User: The target is a DUF3553 domain-containing protein from Alphaproteobacteria, possibly just one domain of it: MPQREFSSHFAPGDFVRHPERPEWGLGRIQSAHGARLTATFENAGKQSINAEAISLVRIEPPEAE

The starting binder is an antibody Fv: VH: QVQLVESGGGVVQPGRSLRLSCAASGFTLSDFEDHWVRQAPGKGLEWVAVIFFGEGRKYSVDSVKGRFTISRDNSKNTLFLQMNSLRAEDTAVYYCAKFGGFEVDEGDEDVWGQGTTVTVSS VL: QSVLTQPPSVSAAPGQKVTISCSGSSSNIGVNDNSWYQQLPGTAPKLLIYDMGQRYSGIPDRFSGSKSGTSTTLGITGLQTGDEADYYCGTHDYIRSRAVFGGGTKLTVL

In silico complex, binder last:
Amino acid sequence: MPQREFSSHFAPGDFVRHPERPEWGLGRIQSAHGARLTATFENAGKQSINAEAISLVRIEPPEAE
Amino acid sequence: QVQLVESGGGVVQPGRSLRLSCAASGFTLSDFEDHWVRQAPGKGLEWVAVIFFGEGRKYSVDSVKGRFTISRDNSKNTLFLQMNSLRAEDTAVYYCAKFGGFEVDEGDEDVWGQGTTVTVSS
Amino acid sequence: QSVLTQPPSVSAAPGQKVTISCSGSSSNIGVNDNSWYQQLPGTAPKLLIYDMGQRYSGIPDRFSGSKSGTSTTLGITGLQTGDEADYYCGTHDYIRSRAVFGGGTKLTVL
């Protein structure tokens, strides 16, 4: 089975929300290696996310100054 | 070998403008978030501004909003800080820096320039 | 005032051990990556410790970092006169894309 690089739709720097953890607040992708994502969430810190199990929601970057 | 080199500092009167430059070598600035950090004489480090990789969105500390503008020329791999309406409290050594924390390429390391000095004297 | 609180100074003799504390909050140190920097006189800051206490490449193992809740600590063993410098803690807020630094600690090696 070839590596599942096509299953990751996220890149470092993308802003996201966790659809099942609204209390985590805004998140930001720090790394993406296939389905393995690391993101920091404003209320939950750094989290490891399996993108095959959880479909993070990409959002627009927050308003700049 | 990665490097950041600041230039453009000097002595200016309050209300005047300066433009700082930061030339990068050994890595591509637009792949990272690039920052300006300043240090007033005898004081600690103060973050000033950031420009996002990719789209180039910008944020700055409240004390400089409306007066300072961070920008990047990707064709020259150079970061800028346009400083308008300078005040005595802007006197500092200004560092450009790239912080780690995003895995966008090889090596996720902090890189700092040597700093360039801005003195606002009345 | 800095939102990250460090002692203004510490001192110890060559060969001794020191620790430098950095106190913050659940909204900065508690949820963000933390860093420690060394600034030798007349030079730019240099990264020593990042993330969860990892040493940056080329930093000797006598430098160490730890984090407990809303505080981070830099440890230095086997002090050398060349360690005399200012030390800053910092947090990197990836959501707001900015860094926050402590006020700095001057280390004197007597």

Where does it sit on the target?

Expert: Every structure and binding effect here is predicted by computation, and none is measured. Numbering runs sequentially along each chain.

The site centers on target Arg28, Gln30 and Lys46, all in strands. Arg28 forms a salt bridge with heavy Glu33 and hydrogen-bonds with light Ser97 and the backbone of light Tyr94. Gln30 meets the backbone of CDR-H3, while Lys46 pairs with light Asp33 and Asp51. Heavy Phe102 and light Ile95 supply nonpolar packing, and CDR-H2 reaches the target's C-terminal loop around Pro61.

User: What happens with heavy E103L?

Expert: The calculation disfavors it relative to the starting design. Heavy Glu103 makes a backbone-to-backbone hydrogen bond with target Gln30 and rests against Ser31. With leucine, there is no reliable model of the complex. Leucine has the same backbone groups, so the inference is that the polar side chain matters here too.

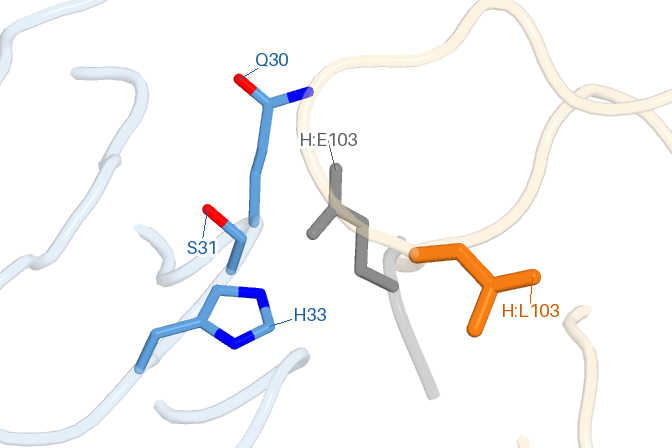
Heavy E103L is shown near target Gln30, Ser31 and His33, with the old side chain gray, the new one orange and target residues blue. The close-ups each come from a single predicted structure, whose polar contacts are dashed; the text goes by what most predictions agree on, which may be fewer bonds.

User: And its neighbor, heavy F102R?

Expert: This candidate is also disfavored. The phenylalanine lies across target Pro12, Gly13, Arg28, Ile29 and Gln30, whereas arginine only grazes Gln30. Heavy Gly101 and Glu103 also lose their backbone hydrogen bonds to that glutamine, suggesting that the ring helps seat the surrounding loop.

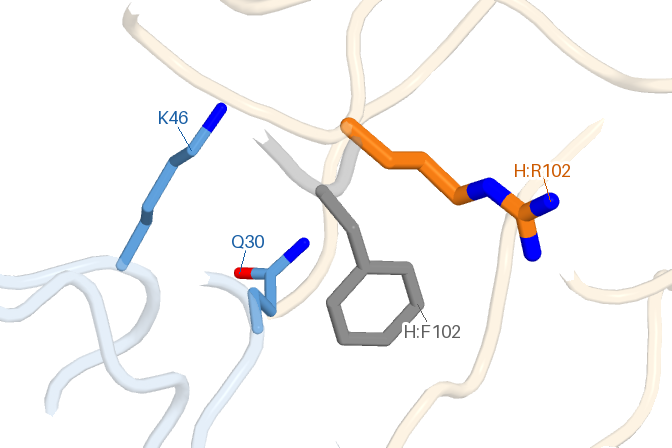
Heavy F102R appears with target Gln30 and Lys46, the old binder laid onto the new pose.

User: How does light I95R fare?

Expert: It is strongly disfavored. Light Ile95, in CDR-L3, fits against target Leu26, Gly27, Arg28 and Glu42, and the arginine variant cannot be placed with confidence. A long, positive side chain probably suits this patch poorly, especially beside the target's own arginine.

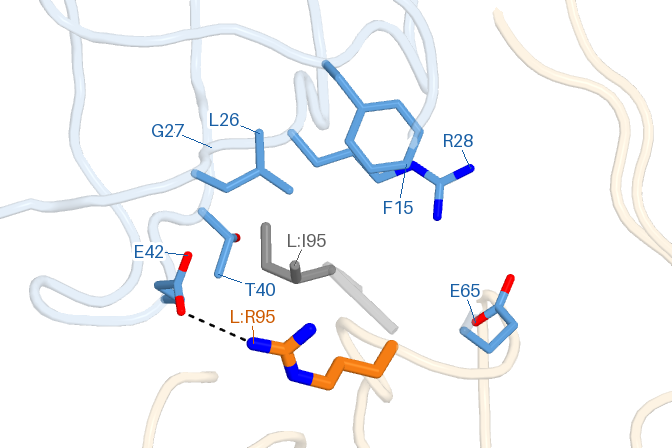
Light I95R is shown among target residues including Leu26, Gly27, Arg28 and Glu42.

User: What about heavy E55V?

Expert: The calculation is essentially indifferent, so the starting design remains the current lead. Heavy Glu55, in CDR-H2, only brushes target Pro61, and valine makes no lasting contact. That fits a peripheral position where charge matters little.

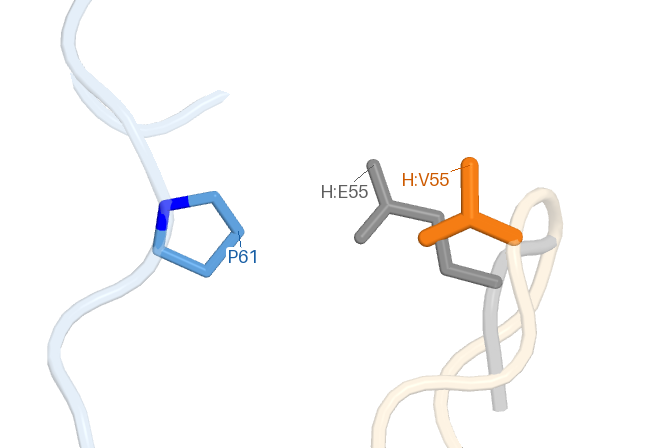
Heavy E55V is shown with target Pro61.

User: What does heavy G101K do?

Expert: It is disfavored by the calculation. The glycine's backbone hydrogen bond to target Gln30 disappears, and lysine finds no steady partner. Heavy Phe102 also loses contact with target Gly13 and Ile29, and light Asp51 loses its salt bridge to target Lys46. Added bulk or charge may be displacing CDR-H3.

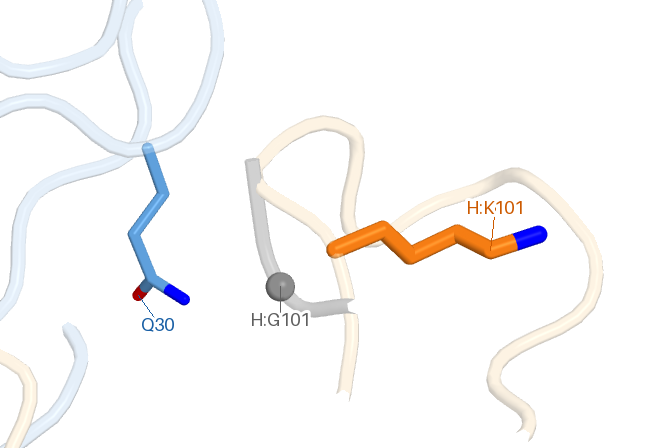
Heavy G101K is shown with target Gln30.

User: Suppose the candidate is heavy E103L/light Y94D.

Expert: The calculation strongly disfavors the pair. In the current lead, light Tyr94 lies against target Gln30 and Thr40 and bonds to Arg28 through its backbone, while heavy Glu103 contacts target Gln30 and Ser31. The variant has no dependable pose. Since E103L alone costs less, trading the aromatic ring for a small acid probably adds harm, though Y94D is not tested separately.

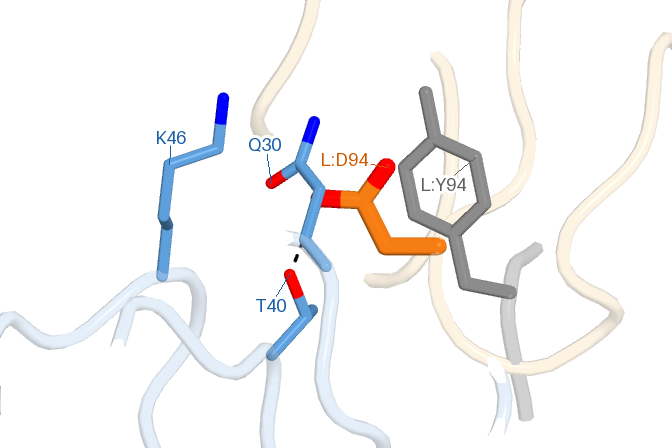
Light Y94D appears with target Gln30, Thr40 and Lys46.

User: How about heavy F52Y?

Expert: It comes out about even and is not kept. Heavy Phe52, in CDR-H2, touches target Phe15 and Arg28, while tyrosine, with its extra hydroxyl, holds no consistent contact. The contacts do not explain why that loss costs so little.

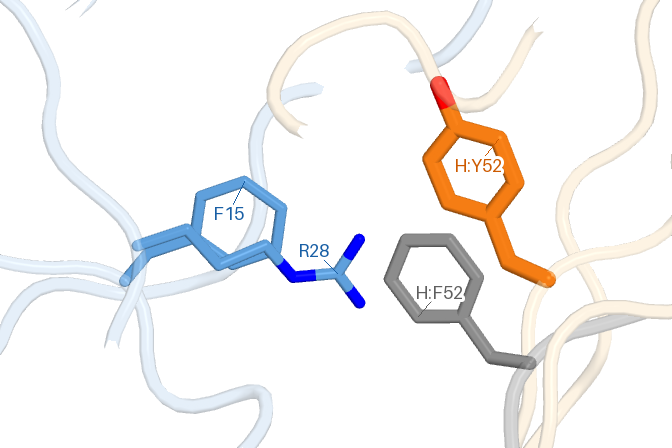
Heavy F52Y is shown with target Phe15 and Arg28.

User: What comes of light D33K?

Expert: This change is heavily disfavored. Light Asp33, in CDR-L1, forms a salt bridge with target Lys46, and the lysine variant yields no trustworthy pose. Reversing the charge would put two positive groups together, likely turning attraction into repulsion.

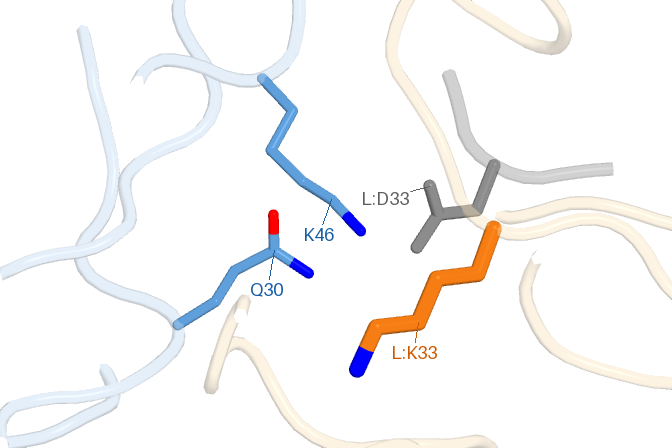
Light D33K appears with target Gln30 and Lys46, the variant laid onto the earlier design's pose.

User: And heavy E33F/R57G?

Expert: That combination is strongly disfavored as well. Heavy Glu33, in CDR-H1, pairs with target Arg28, and heavy Arg57, in CDR-H2, leans on target Pro61. With both replaced, the binder's placement is uncertain. Phenylalanine cannot form the salt bridge and glycine has no side chain to pack, so either could be responsible.

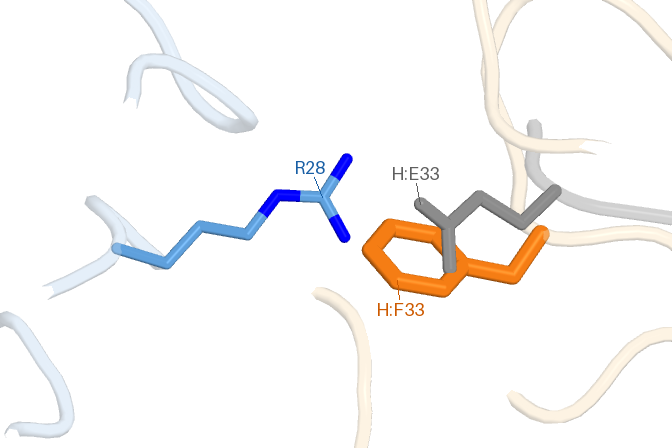
Heavy E33F appears with target Arg28, the variant laid onto the earlier design's pose.

User: What is the result for heavy F102S?

Expert: The calculation disfavors it. Serine is too small to cover the ring's footprint on target Pro12, Gly13 and Arg28 through Gln30, and no convincing pose emerges. With both serine and arginine falling short, this position appears to need a broad nonpolar surface.

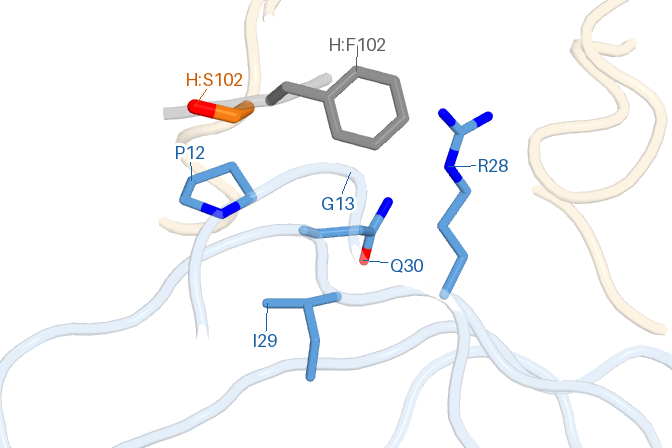
Heavy F102S is shown with target Pro12, Gly13, Arg28, Ile29 and Gln30.

User: How does heavy R57K fare?

Expert: It is favored by the calculation and becomes the current lead. Lysine keeps the packing that arginine has against target Pro61 and adds a salt bridge to Glu63. Both side chains are positive, so the gain presumably comes from geometry: the slimmer, flexible lysine may bring its charge to this acidic loop more easily.

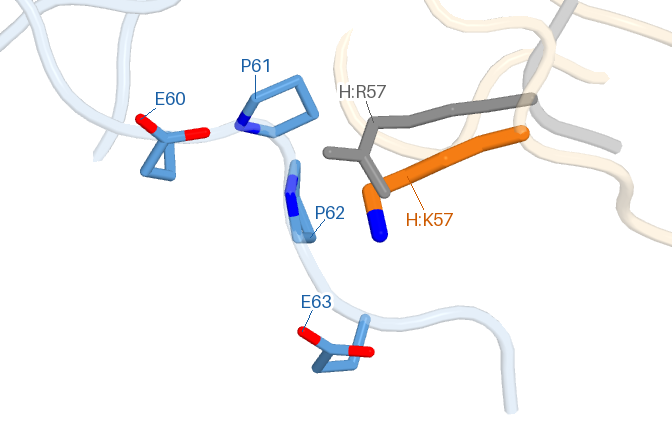
Heavy R57K is shown with target Glu60, Pro61, Pro62 and Glu63.

User: On that background, what about light N32S/S97V?

Expert: Against the current lead, it is strongly disfavored. Light Asn32 only skims target Thr40, and serine there makes no stable contact. Light Ser97 hydrogen-bonds to target Arg28, whereas valine, lacking a hydroxyl, rests on target Phe15 instead. The lost bond is a plausible cause, but the two changes are not separated.

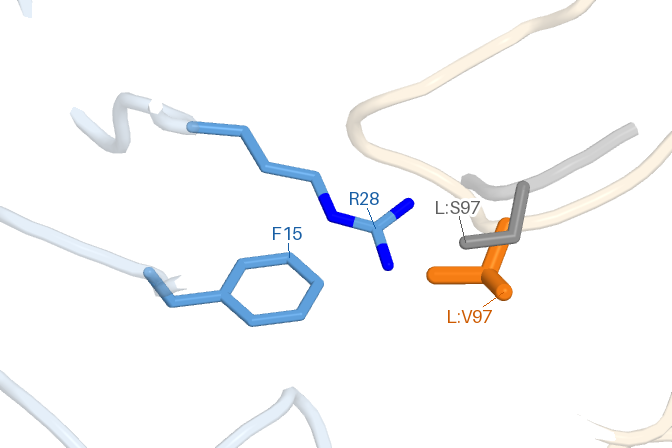
Light S97V appears with target Phe15 and Arg28.

User: What happens with heavy E33K/light D33Y?

Expert: The calculation disfavors it by a wide margin. In the current lead, heavy Glu33 pairs with target Arg28, and light Asp33 pairs with target Lys46 while also hydrogen-bonding to Gln30. This candidate removes both acids and cannot be positioned reliably. That is consistent with the target's basic residues needing negative partners, although each change's share is unknown.

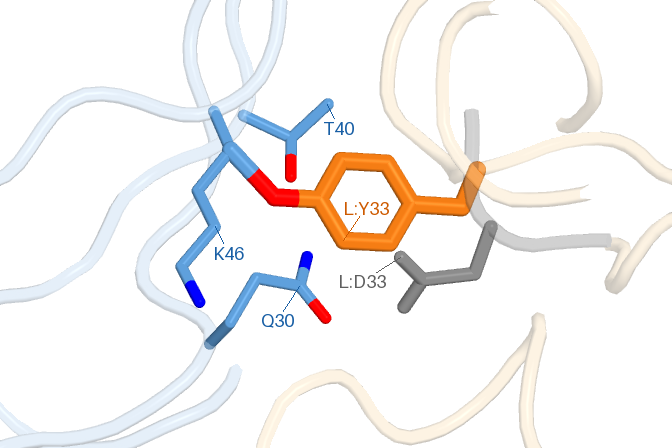
Light D33Y appears with target Gln30, Thr40 and Lys46.

User: And light V31N?

Expert: The calculation favors it, so it joins heavy R57K in the current lead. Light Val31, in CDR-L1, simply sits against target Gly45. Asparagine keeps that contact, adds packing against Glu42, and hydrogen-bonds to the backbone of both target residues. Its amide can engage exposed main-chain groups as valine cannot, which likely explains the gain.

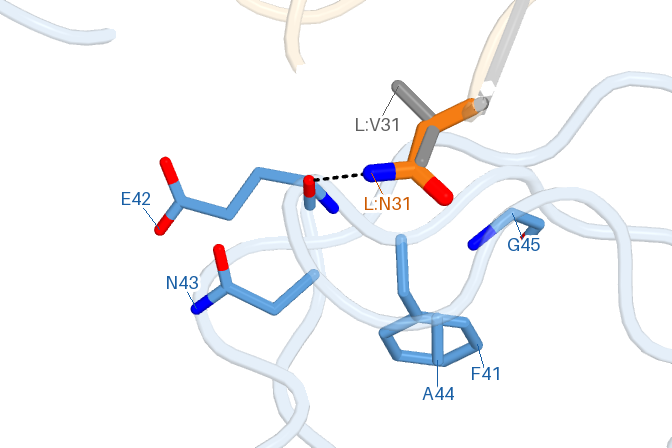
Light V31N is shown with target Phe41 through Gly45.

User: What does heavy G101I do?

Expert: This change is disfavored. Isoleucine preserves the backbone hydrogen bond to target Gln30, but heavy Phe52 loses the contact it has with target Pro61 in the current lead. Lysine and isoleucine both disturb contacts elsewhere, so glycine's small size or backbone freedom may be what matters.

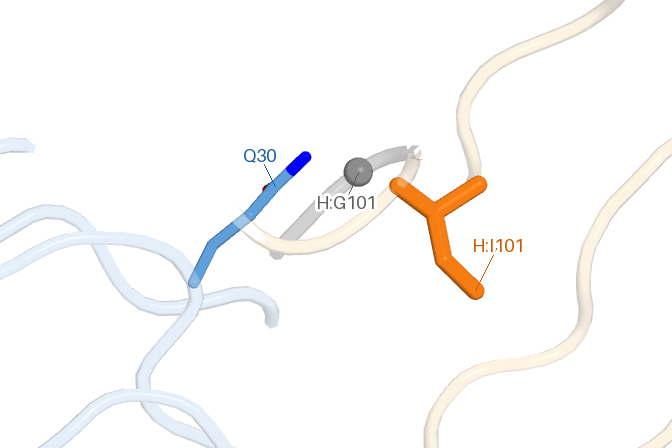
Heavy G101I is shown with target Gln30.

User: How about heavy K58R/G101A?

Expert: Together they are strongly disfavored. Heavy Lys58 hardly reaches target Ala64, while arginine makes a backbone-to-backbone hydrogen bond with target Glu65. The alanine retains the backbone bond to target Gln30. However, heavy Phe52 comes off target Pro61, and heavy Lys57 loses its salt bridge to target Glu63. Those losses may outweigh the new bond, though neither change can be singled out.

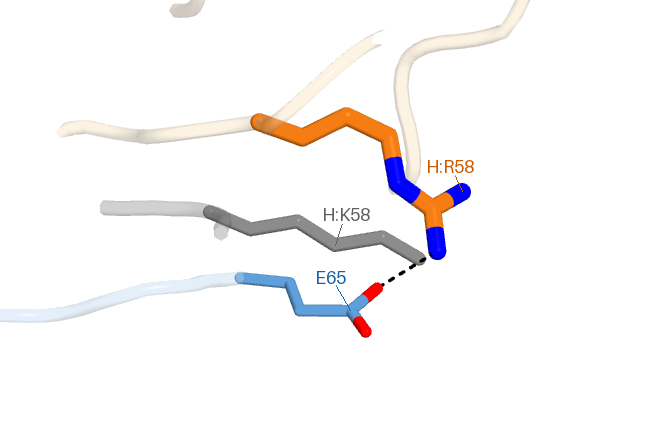
Heavy K58R appears with target Glu65.

User: What comes of heavy F52T/light D33Y?

Expert: The calculation heavily disfavors this candidate. Heavy Phe52 lies against target Phe15 and Pro61, but threonine merely grazes Arg28. Light Tyr33 keeps neither of the aspartate's links to target Gln30 and Lys46.

Elsewhere, light Arg96 gains a salt bridge to target Glu42, but heavy Lys57 loses its own to target Glu63. Heavy Tyr59 also loses its hydrogen bond to the backbone of target Pro62, and heavy Phe102 leaves target Pro12. The disturbance is widespread and cannot be assigned to one change.

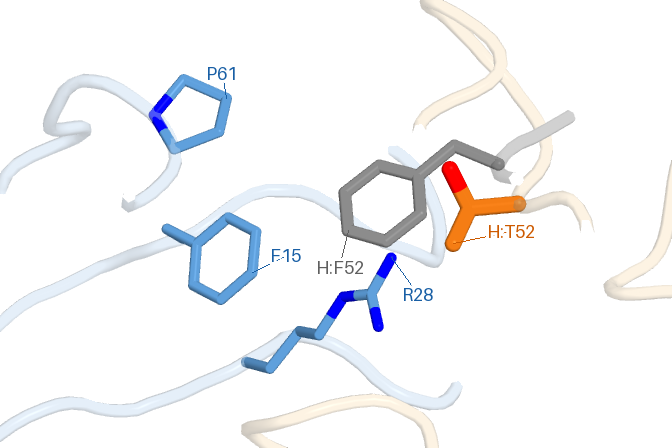
Heavy F52T appears with target Phe15, Arg28 and Pro61.

User: And heavy F52L/E55T?

Expert: This pair is favored, and both changes enter the current lead. Leucine contacts target Phe15 and Pro61 just as phenylalanine does, and neither glutamate nor threonine at heavy position 55 holds a steady contact. The contacts therefore leave the gain unexplained. Leucine may fit more comfortably, or removing a negative charge near an acidic loop may help, but neither change is tested alone.

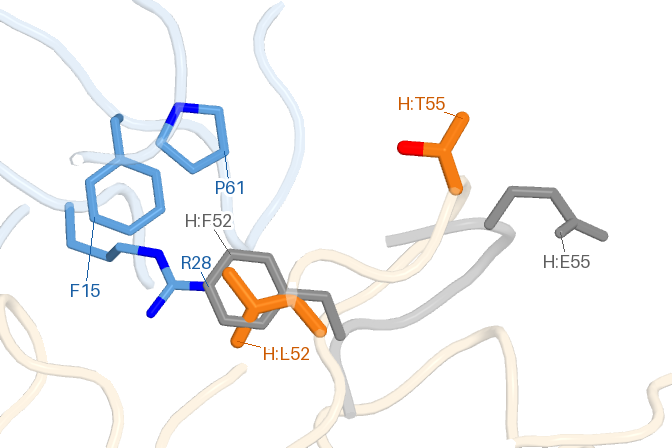
Heavy F52L/E55T is shown with target Phe15, Arg28 and Pro61.

User: Which design comes out best overall?

Expert: The one carrying heavy F52L/E55T/R57K and light V31N, which the calculation strongly favors over the start, with a confidently predicted interface: VH: QVQLVESGGGVVQPGRSLRLSCAASGFTLSDFEDHWVRQAPGKGLEWVAVILFGTGKKYSVDSVKGRFTISRDNSKNTLFLQMNSLRAEDTAVYYCAKFGGFEVDEGDEDVWGQGTTVTVSS VL: QSVLTQPPSVSAAPGQKVTISCSGSSSNIGNNDNSWYQQLPGTAPKLLIYDMGQRYSGIPDRFSGSKSGTSTTLGITGLQTGDEADYYCGTHDYIRSRAVFGGGTKLTVL

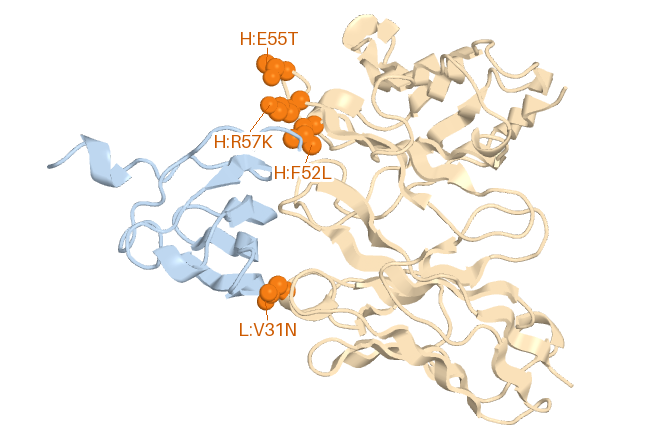
The whole final complex is shown with the target pale blue, the binder pale orange and side chains that differ from the start as orange spheres.

User: So what does this target want from a binder?

Expert: The predictions favor acids facing its basic residues: heavy Glu33 for target Arg28, and light Asp33 and Asp51 for target Lys46. Around target Arg28 and Gln30, they favor an aromatic ring at heavy 102 and a branched nonpolar side chain at light 95, with heavy Gly101 and Glu103 supplying backbone hydrogen bonds. Light Tyr94 and Ser97 also look worth keeping, though that evidence comes from paired changes.

The predicted gains lie around this core. They come with an amide at light 31 for the backbone of target Glu42 and Gly45, and a lysine at heavy 57 for target Glu63. Leucine at heavy 52, against target Phe15 and Pro61, is favored together with threonine at heavy 55.

The predictions argue against removing or reversing the core acids, putting charged or small polar residues at the main packing positions, and adding bulk at heavy 101. They also favor judging the whole interface, since a new bond in one place can come with losses elsewhere.